Interviewer: How can a nanobody grip a site where greasy side chains and exposed strand backbone lie beside positively charged lysines? The target is the TIR-like domain of the bacterial Thoeris protein ThsB.

Target sequence: MARKVFVSYSHRLDQQAADDFRKIFADERDVFIDKSIREDIGDLQAESIKARLSSLIKDSTVTVVLIGQETGGRSWVDWEIYHSLRKSYGNTRNGLLGIKIPDKNPCIPERLLDNIPNMGLIIDWPRDYRTLENAIEKAYQKSIYGTPNLSRPLRQRNSYR

Starting nanobody: QVQLVESGGGVVQAGGSLRLSCAASGSIFPNNLVAWYRQAPGNVRRLVAAIPGGGGSGNYEDSVRGRFTISRDNAENTVSLQMNSLKPEDTAIYYCNVDYFSPEDGYTKDSWGQGTQVTVSS

Backbone model:
């Protein structure tokens, strides 16, 4: 059974990489079940966005972070990792899998680095489906047996570099 | 590259005990998650116990909780798995694993030992 995955990325710069990732690995090959928002939510208020994202993260077991050149500066990416690592009412925490987007200078989120290797791993863009499946499963196992580092305060705003 | 060497496997009667040890080249264990996995014949390799870096407590899969204890000895650069009340279903090859982030390469690497056989006879 494919693991349920939430995909986190910089919507500003990395939408094409997210689309490619889903089409190559999820939609055509059934490597994982994508639990991310696919619809436009630009008209929603921040609290409605948070409620929706919390529900999607709750229904997943692994959070995949696609790492491009601004990813570590994005407040929504930080928020998504923050809540992936915490039990809320009815939730289990997610394992973390960072994937570096090809041909970009990666800006790795600090919260992701805080939790590697205890709650997850970082890989290059996978060359084949088996590599990705194995990485997702390893991230899931770390969610069960690892200990999260919860000390970093939530990012208040985006930074651009 | 980190090299890992397991020891302590063997044949034991049900109800008995074994202590597995994993030694590493270099001082990698204090700061990194170290795990024991096992693989029974015809099955996939599965995590048994893990001890996170930075002084965290061991965590265990349900079937071994209360019977197995993972511990770290930073002075000896070893991680051990004390296995008590062994059952025939514990029969497997046991592997030591360490994951570490390589800042130079920008990705997580792992190292595995060669494995040590544990056989529990009834």
């Amino acid at each position: 059974m494919a693991r349920k995955v939430f995909v986190s990325y910089s919507h500003r710069l990395d939408q094409q990489a997210a689309d490619d990732f889903r089409k190559i690995f999820a939609d055509e090959r059934d490597v994982f079940i994508d639990k991310s928002i696919r619809e436009d939510i630009g008209d929603l208020q921040a609290e409605s966005i948070k409620a929706r994202l919390s529900s999607l993260i709750k229904d997943s077991t692994v959070t995949v972070v696609l790492i491009g050149q601004e990813t570590g500066g994005r407040s929504w990416v930080d928020w998504e990792i923050y809540h992936s690592l915490r039990k809320s009412y009815g939730n289990t925490r997610n394992g973390l899998l960072g994937i570096k987007i090809p041909d970009k200078n990666p800006c790795i989120p600090e919260r992701l680095l805080d939790n590697i290797p205890n709650m997850g791993l970082i890989i290059d863009w996978p060359r084949d489906y088996r590599t990705l499946e194995n990485a997702i499963e390893k991230a899931y196992q770390k969610s069960i047996y690892g200990t999260p580092n919860l000390s970093r305060p939530l990012r208040q705003r985006n930074s651009y570099r | 590259q980190v090299q890992l060497v397991e020891s302590g496997g063997g044949v034991v009667q049900a109800g008995g005990s074994l202590r597995l040890s994993c030694a590493a080249s270099g001082s990698i264990f204090p700061n990194n998650l170290v795990a024991w996995y096992r693989q029974a014949p015809g099955n996939v390799r599965r995590l048994v116990a893990a001890i996170p870096g930075g002084g965290g407590s061991g965590n265990y899969e349900d079937s071994v909780r209360g019977r197995f204890t993972i511990s770290r000895d930073n002075a000896e650069n070893t991680v051990s798995l004390q296995m008590n009340s062994l059952k025939p279903e514990d029969t497997a090859i046991y592997y030591c694993n360490v994951d570490y982030f390589s800042p130079e390469d920008g990705y997580t690497k792992d190292s595995w030992g060669q494995g040590t056989q544990v056989t529990v006879s009834s």

Designer: It has to balance burial, hydrogen bonding and charge. All structures and binding effects here are calculated, and only experiments could confirm them. Numbering runs sequentially along each chain, without an antibody scheme. Edited residues are the binder's, and the residues they touch are the target's. The parent is the best design so far.

Interviewer: Take leucine in place of Asn59 and tryptophan in place of Gly106. Asn59 rests against Tyr145, and Gly106's backbone hydrogen-bonds to Lys100.

Designer: Computed binding goes down sharply, and no reliable pose emerges. Tryptophan may crowd that part of CDR3, though either edit could be responsible.

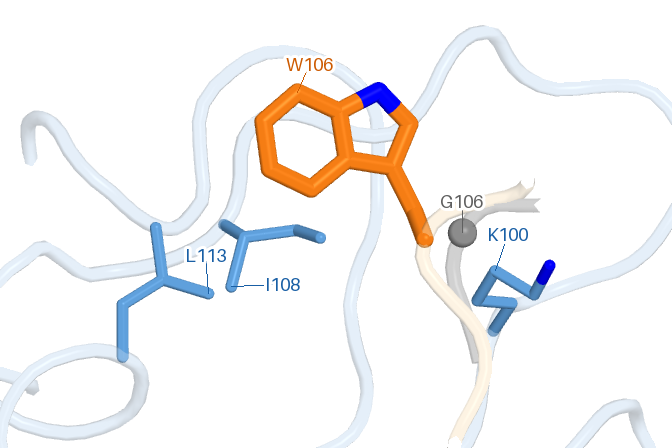
Tryptophan replacing Gly106 near Lys100, Ile108 and Leu113, with the old residue gray, the new orange and target residues blue. The close-ups each come from a single predicted structure, whose polar contacts are dashed; only those that persist from model to model count as bonds in the text.

Interviewer: What about asparagine in place of Pro52, which grazes Thr147, and proline in place of Thr108, which touches Leu121 and pairs backbone to backbone with Ile122?

Designer: The calculation strongly disfavors the pair and leaves the pose uncertain. Proline lacks an amide hydrogen, so it may disrupt the backbone pairing.

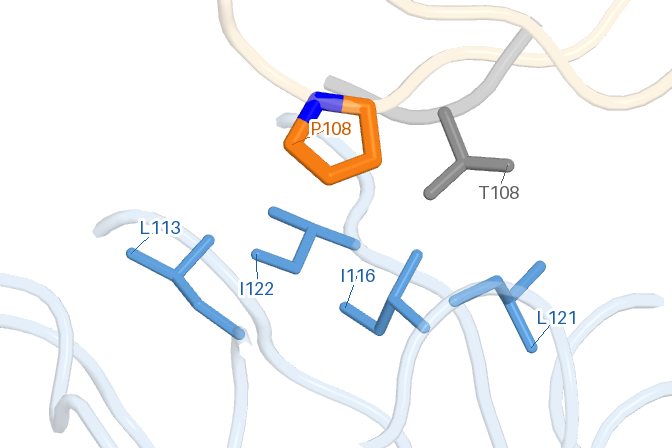
Proline replacing Thr108 near Leu121 and Ile122.

Interviewer: And asparagine alone in place of Ala50, which sits against Tyr145?

Designer: Predicted binding is weaker, without a dependable pose. A larger, polar group probably fits poorly against that ring.

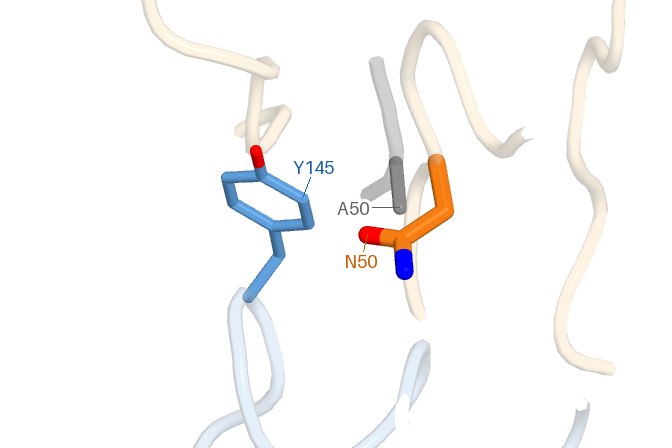
Asparagine replacing Ala50 near Tyr145.

Interviewer: Next come threonine in place of Leu33, which brushes Asn118 and Gly146, and asparagine in place of Phe101, which lies on Leu113, Ile116 and Ile122.

Designer: This is predicted to be very damaging, and the placement is unresolved. Removing the ring from that hydrophobic patch is a plausible cause, though not an isolated one.

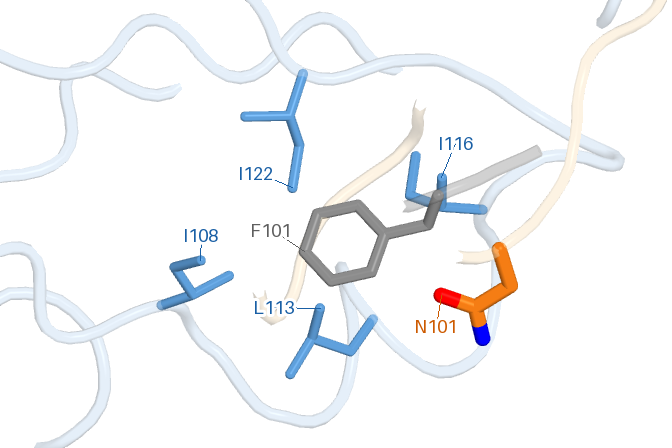
Asparagine replacing Phe101 near Leu113, Ile116 and Ile122.

Interviewer: How about threonine in place of Pro52, by Thr147, and lysine in place of Asp105, whose backbone bonds to Lys100?

Designer: Computed binding goes down, with no trustworthy pose. The new positive charge might repel the target's Lys100.

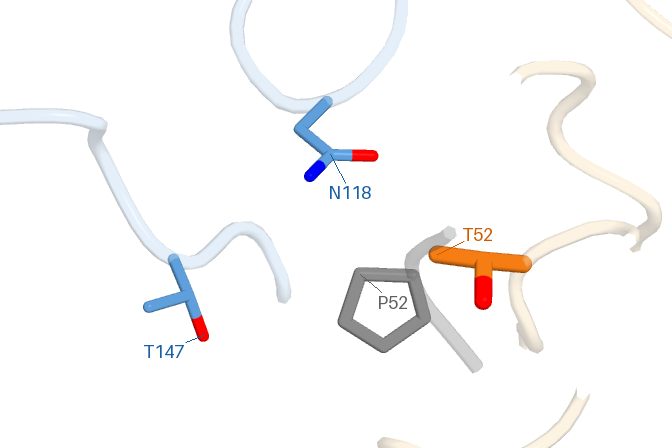
Threonine replacing Pro52 near Asn118 and Thr147.

Interviewer: Suppose the only edit is lysine in place of Leu33, with its light contact to Asn118 and Gly146.

Designer: Predicted binding is far weaker, and the pose is undetermined. Lysine may be unwelcome so near the target's Lys142.

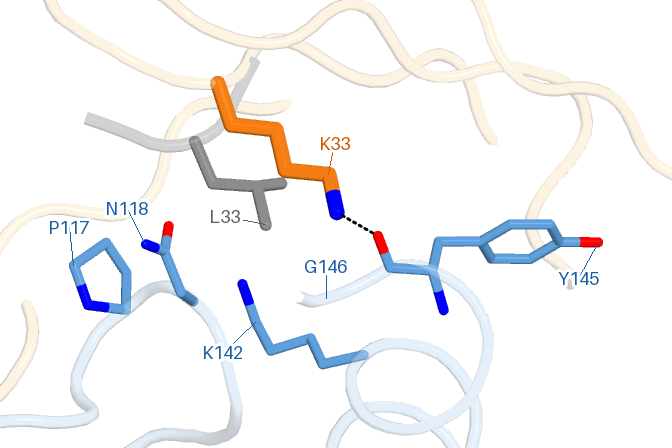
Lysine replacing Leu33 near Pro117, Asn118 and Lys142.

Interviewer: Asp99 forms salt bridges with Lys138 and Lys142. What does glycine in its place do?

Designer: The calculation disfavors it and cannot place the binder with confidence. Glycine presumably forfeits the charge pairing and may loosen the loop.

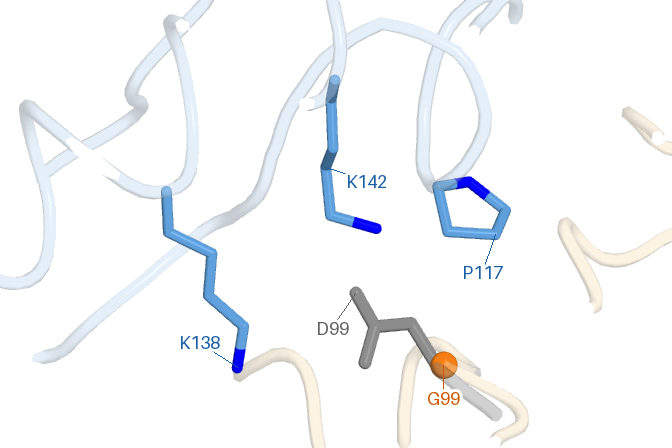
Glycine replacing Asp99 near Lys138 and Lys142.

Interviewer: Consider isoleucine in place of Pro52, which skims Thr147, and valine in place of Tyr107, which leans on Ile122.

Designer: The modelled interface improves, making this the parent. Ile52 meets Asn118, while Val107 touches Lys100, Ile122, Ile123 and Asp124. The binder's Leu33 gains contact with Pro117 and its Leu47 a backbone hydrogen bond to Gln141, although Gly106 loses its bond to Lys100. Branched side chains may fit more snugly, but the credit cannot be divided.

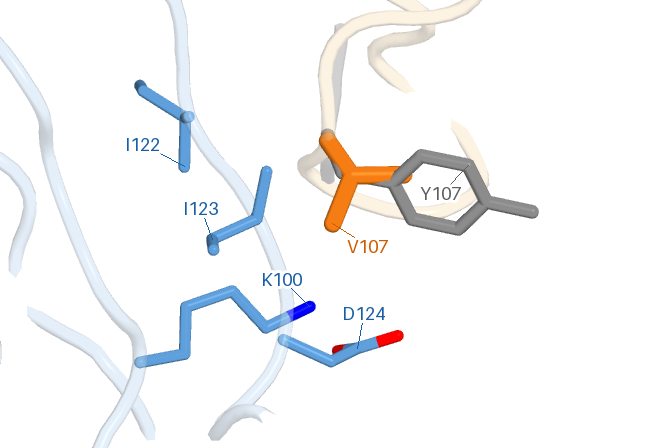
Valine replacing Tyr107 near Lys100, Ile122, Ile123 and Asp124.

Interviewer: Now take serine in place of the salt-bridging Asp99, asparagine in place of Phe101 on the hydrophobic patch, and alanine in place of Gly106, which grazes Lys100, Ile108 and Ile122.

Designer: The modelled interface deteriorates, and the pose shifts. Ser99 hydrogen-bonds to Lys138, Asn101 moves to Pro117, and Ala106 only brushes the patch. The binder's Leu47 lets go of Gln141 and Tyr145. New contacts elsewhere apparently cannot replace the ring and salt bridges.

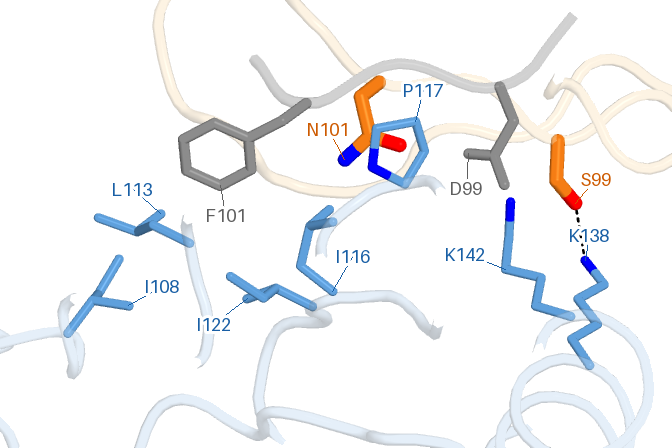
Asparagine replacing Phe101 and serine replacing Asp99, with Leu113, Pro117, Ile122, Lys138 and Lys142.

Interviewer: What of tryptophan in place of Ala50, against Tyr145, and tyrosine in place of Asp105, backbone-bonded to Lys100?

Designer: Predicted binding is weaker. Trp50 touches Tyr145 and Gly146, and Tyr105 keeps the backbone bond, but the binder's Asn59 loses Tyr145 and its Leu47 loses the Gln141 bond. The bulky tryptophan may displace its neighbors.

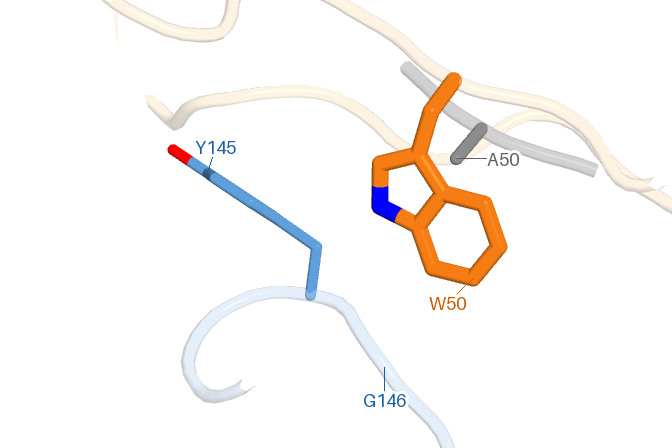
Tryptophan replacing Ala50 near Tyr145 and Gly146.

Interviewer: And tyrosine in place of Leu33, which now contacts Pro117 and Tyr145?

Designer: This is predicted to be advantageous, and it becomes the parent. Tyr33 lies against Pro117 and Lys142. Its ring probably offers a broad face to the proline and the lysine's hydrocarbon stem.

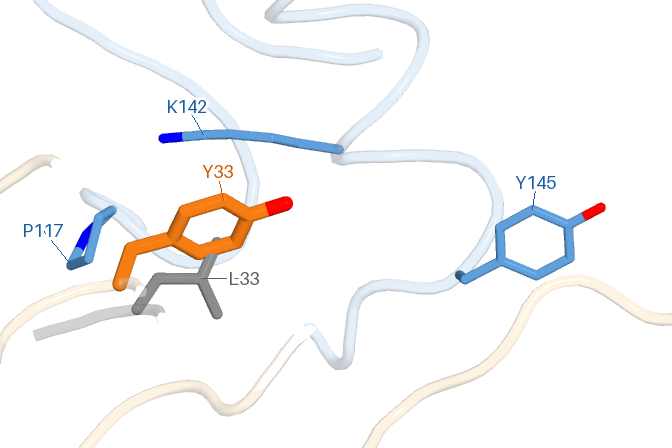
Tyrosine replacing Leu33 near Pro117, Lys142 and Tyr145.

Interviewer: Another candidate has lysine in place of Asp99, tyrosine in place of Val107 and glutamate in place of Asp110. Both aspartates pair with Lys138, Asp99 also with Lys142, and Val107 lies along Ile122 to Asp124.

Designer: Computed binding goes down steeply, leaving no credible pose. Reversing a charge beside those lysines is the likeliest cause, though the edits are confounded.

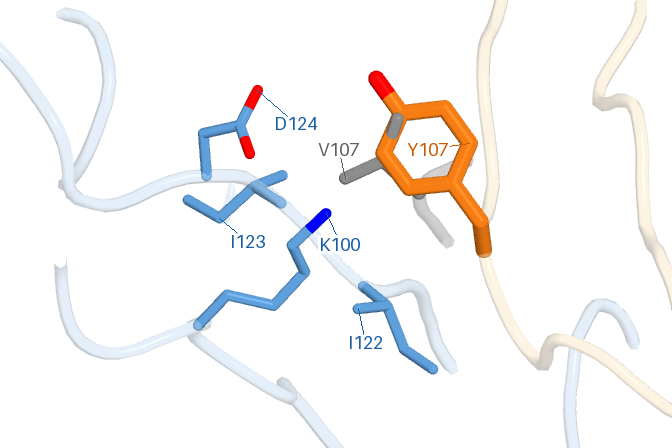
Tyrosine replacing Val107 near Lys100 and Ile122 to Asp124, with the candidate laid onto the parent's pose.

Interviewer: What about just glutamate in place of Asp99, between Lys138 and Lys142?

Designer: It is disfavored by the calculation. Both salt bridges persist, so the contacts don't explain it. Perhaps the longer side chain pairs less comfortably.

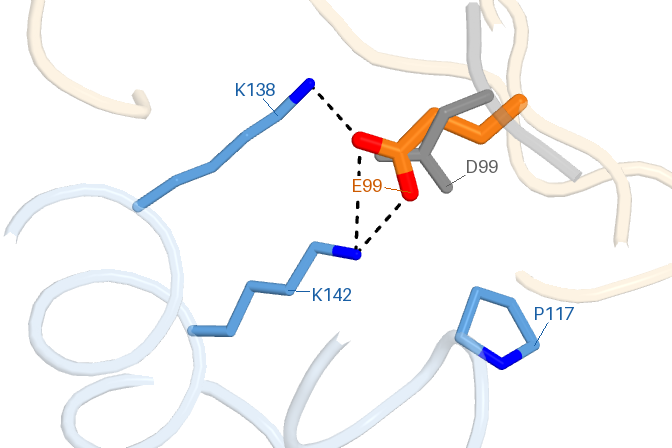
Glutamate replacing Asp99 near Lys138 and Lys142.

Interviewer: Take tryptophan in place of Asn31, aspartate in place of Asn97 and valine in place of Thr108. Asn31 grazes Pro117, Asn97 hydrogen-bonds to Lys138, and Thr108 touches Leu121 and bonds to Ile122's backbone.

Designer: The combination is predicted to be severely damaging. With the pose in doubt, no edit can be singled out.

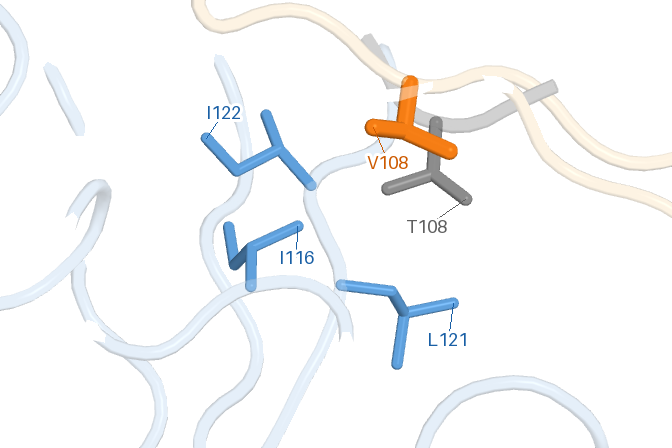
Valine replacing Thr108 near Ile116, Leu121 and Ile122.

Interviewer: How about phenylalanine in place of Tyr33, against Pro117 and Lys142, and serine in place of Asp105, backbone-bonded to Lys100?

Designer: Computed binding goes down. Those contacts survive, Phe33 adds Asn118, and the binder's Asn59 gains a hydrogen bond to Tyr145's backbone. That leaves the decline unexplained, though the missing hydroxyl or negative charge could matter.

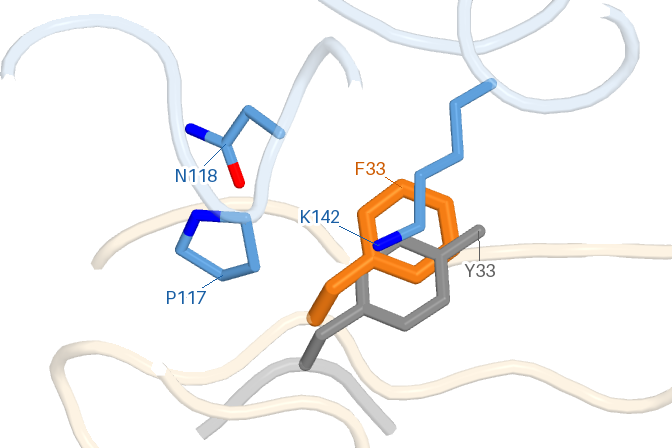
Phenylalanine replacing Tyr33 near Pro117, Asn118 and Lys142.

Interviewer: Consider tyrosine in place of Phe101, valine in place of Thr108 and glutamate in place of Asp110. Phe101 covers the hydrophobic patch, including the target's Ile108. Thr108 touches Leu121 and bonds to Ile122 through backbone and hydroxyl, and Asp110 pairs with Lys138.

Designer: Predicted binding is stronger, so all three carry forward. Tyr101 retains Leu113, Ile116 and Ile122. Val108 gives up the hydroxyl bond but keeps the backbone pairing and Leu121, adding Ile116 and Pro117. Glu110 keeps the salt bridge and reaches Leu121, while the binder's Val107 loses Lys100 and Asp124. Extra nonpolar contact may explain the gain. Val108 and Glu110 each appeared in disfavored candidates, which suggests their companion edits did the harm there.

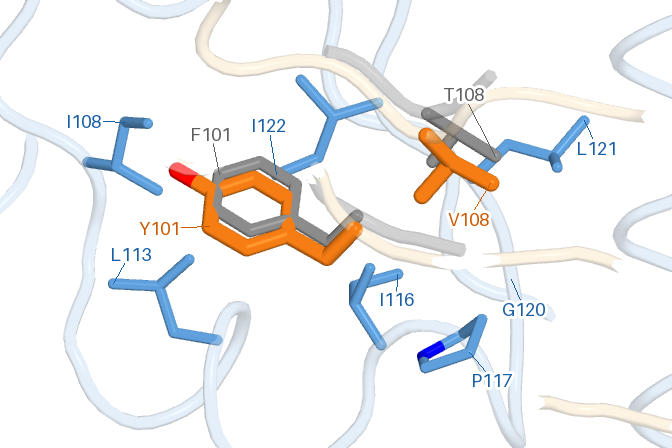
Valine replacing Thr108 and tyrosine replacing Phe101 near Leu113, Ile116, Pro117, Leu121 and Ile122.

Interviewer: Which design is best overall?

Designer: That last candidate, with Tyr33, Ile52, Tyr101, Val107, Val108 and Glu110. Its predicted binding is far stronger than the starting design's, and its interface is confidently modelled.

Final sequence: QVQLVESGGGVVQAGGSLRLSCAASGSIFPNNYVAWYRQAPGNVRRLVAAIIGGGGSGNYEDSVRGRFTISRDNAENTVSLQMNSLKPEDTAIYYCNVDYYSPEDGVVKESWGQGTQVTVSS

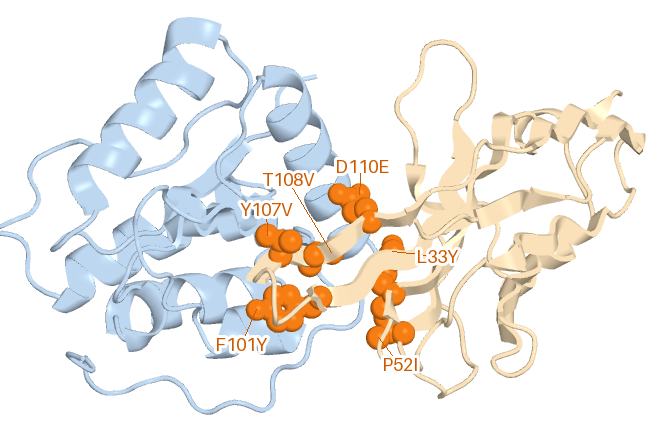
The final complex, with the target pale blue, the binder pale orange and side chains that differ from the start as orange spheres.

Interviewer: So what does this target want from a binder?

Designer: The predictions favor an interface carried mainly by CDR3. They favor an aromatic ring at binder position 101 over Leu113, Ile116 and Ile122, and compact branched residues at 107 and 108 along the target's strand, with the backbone pairing to Ile122 intact. The target's Lys138 and Lys142 call for acids, specifically aspartate at 99, with glutamate at 110 reaching Lys138. Tyrosine at 33 suits Pro117 and Lys142, isoleucine at 52 suits Asn118, and position 50 seems best kept small beside Tyr145.

The calculations argue against lysine at 33, asparagine at 50, and glycine or glutamate at 99. Less certainly, since these come only in combinations, they discourage lysine at 99 or 105, asparagine at 101, tryptophan at 50 or 106, and proline at 108.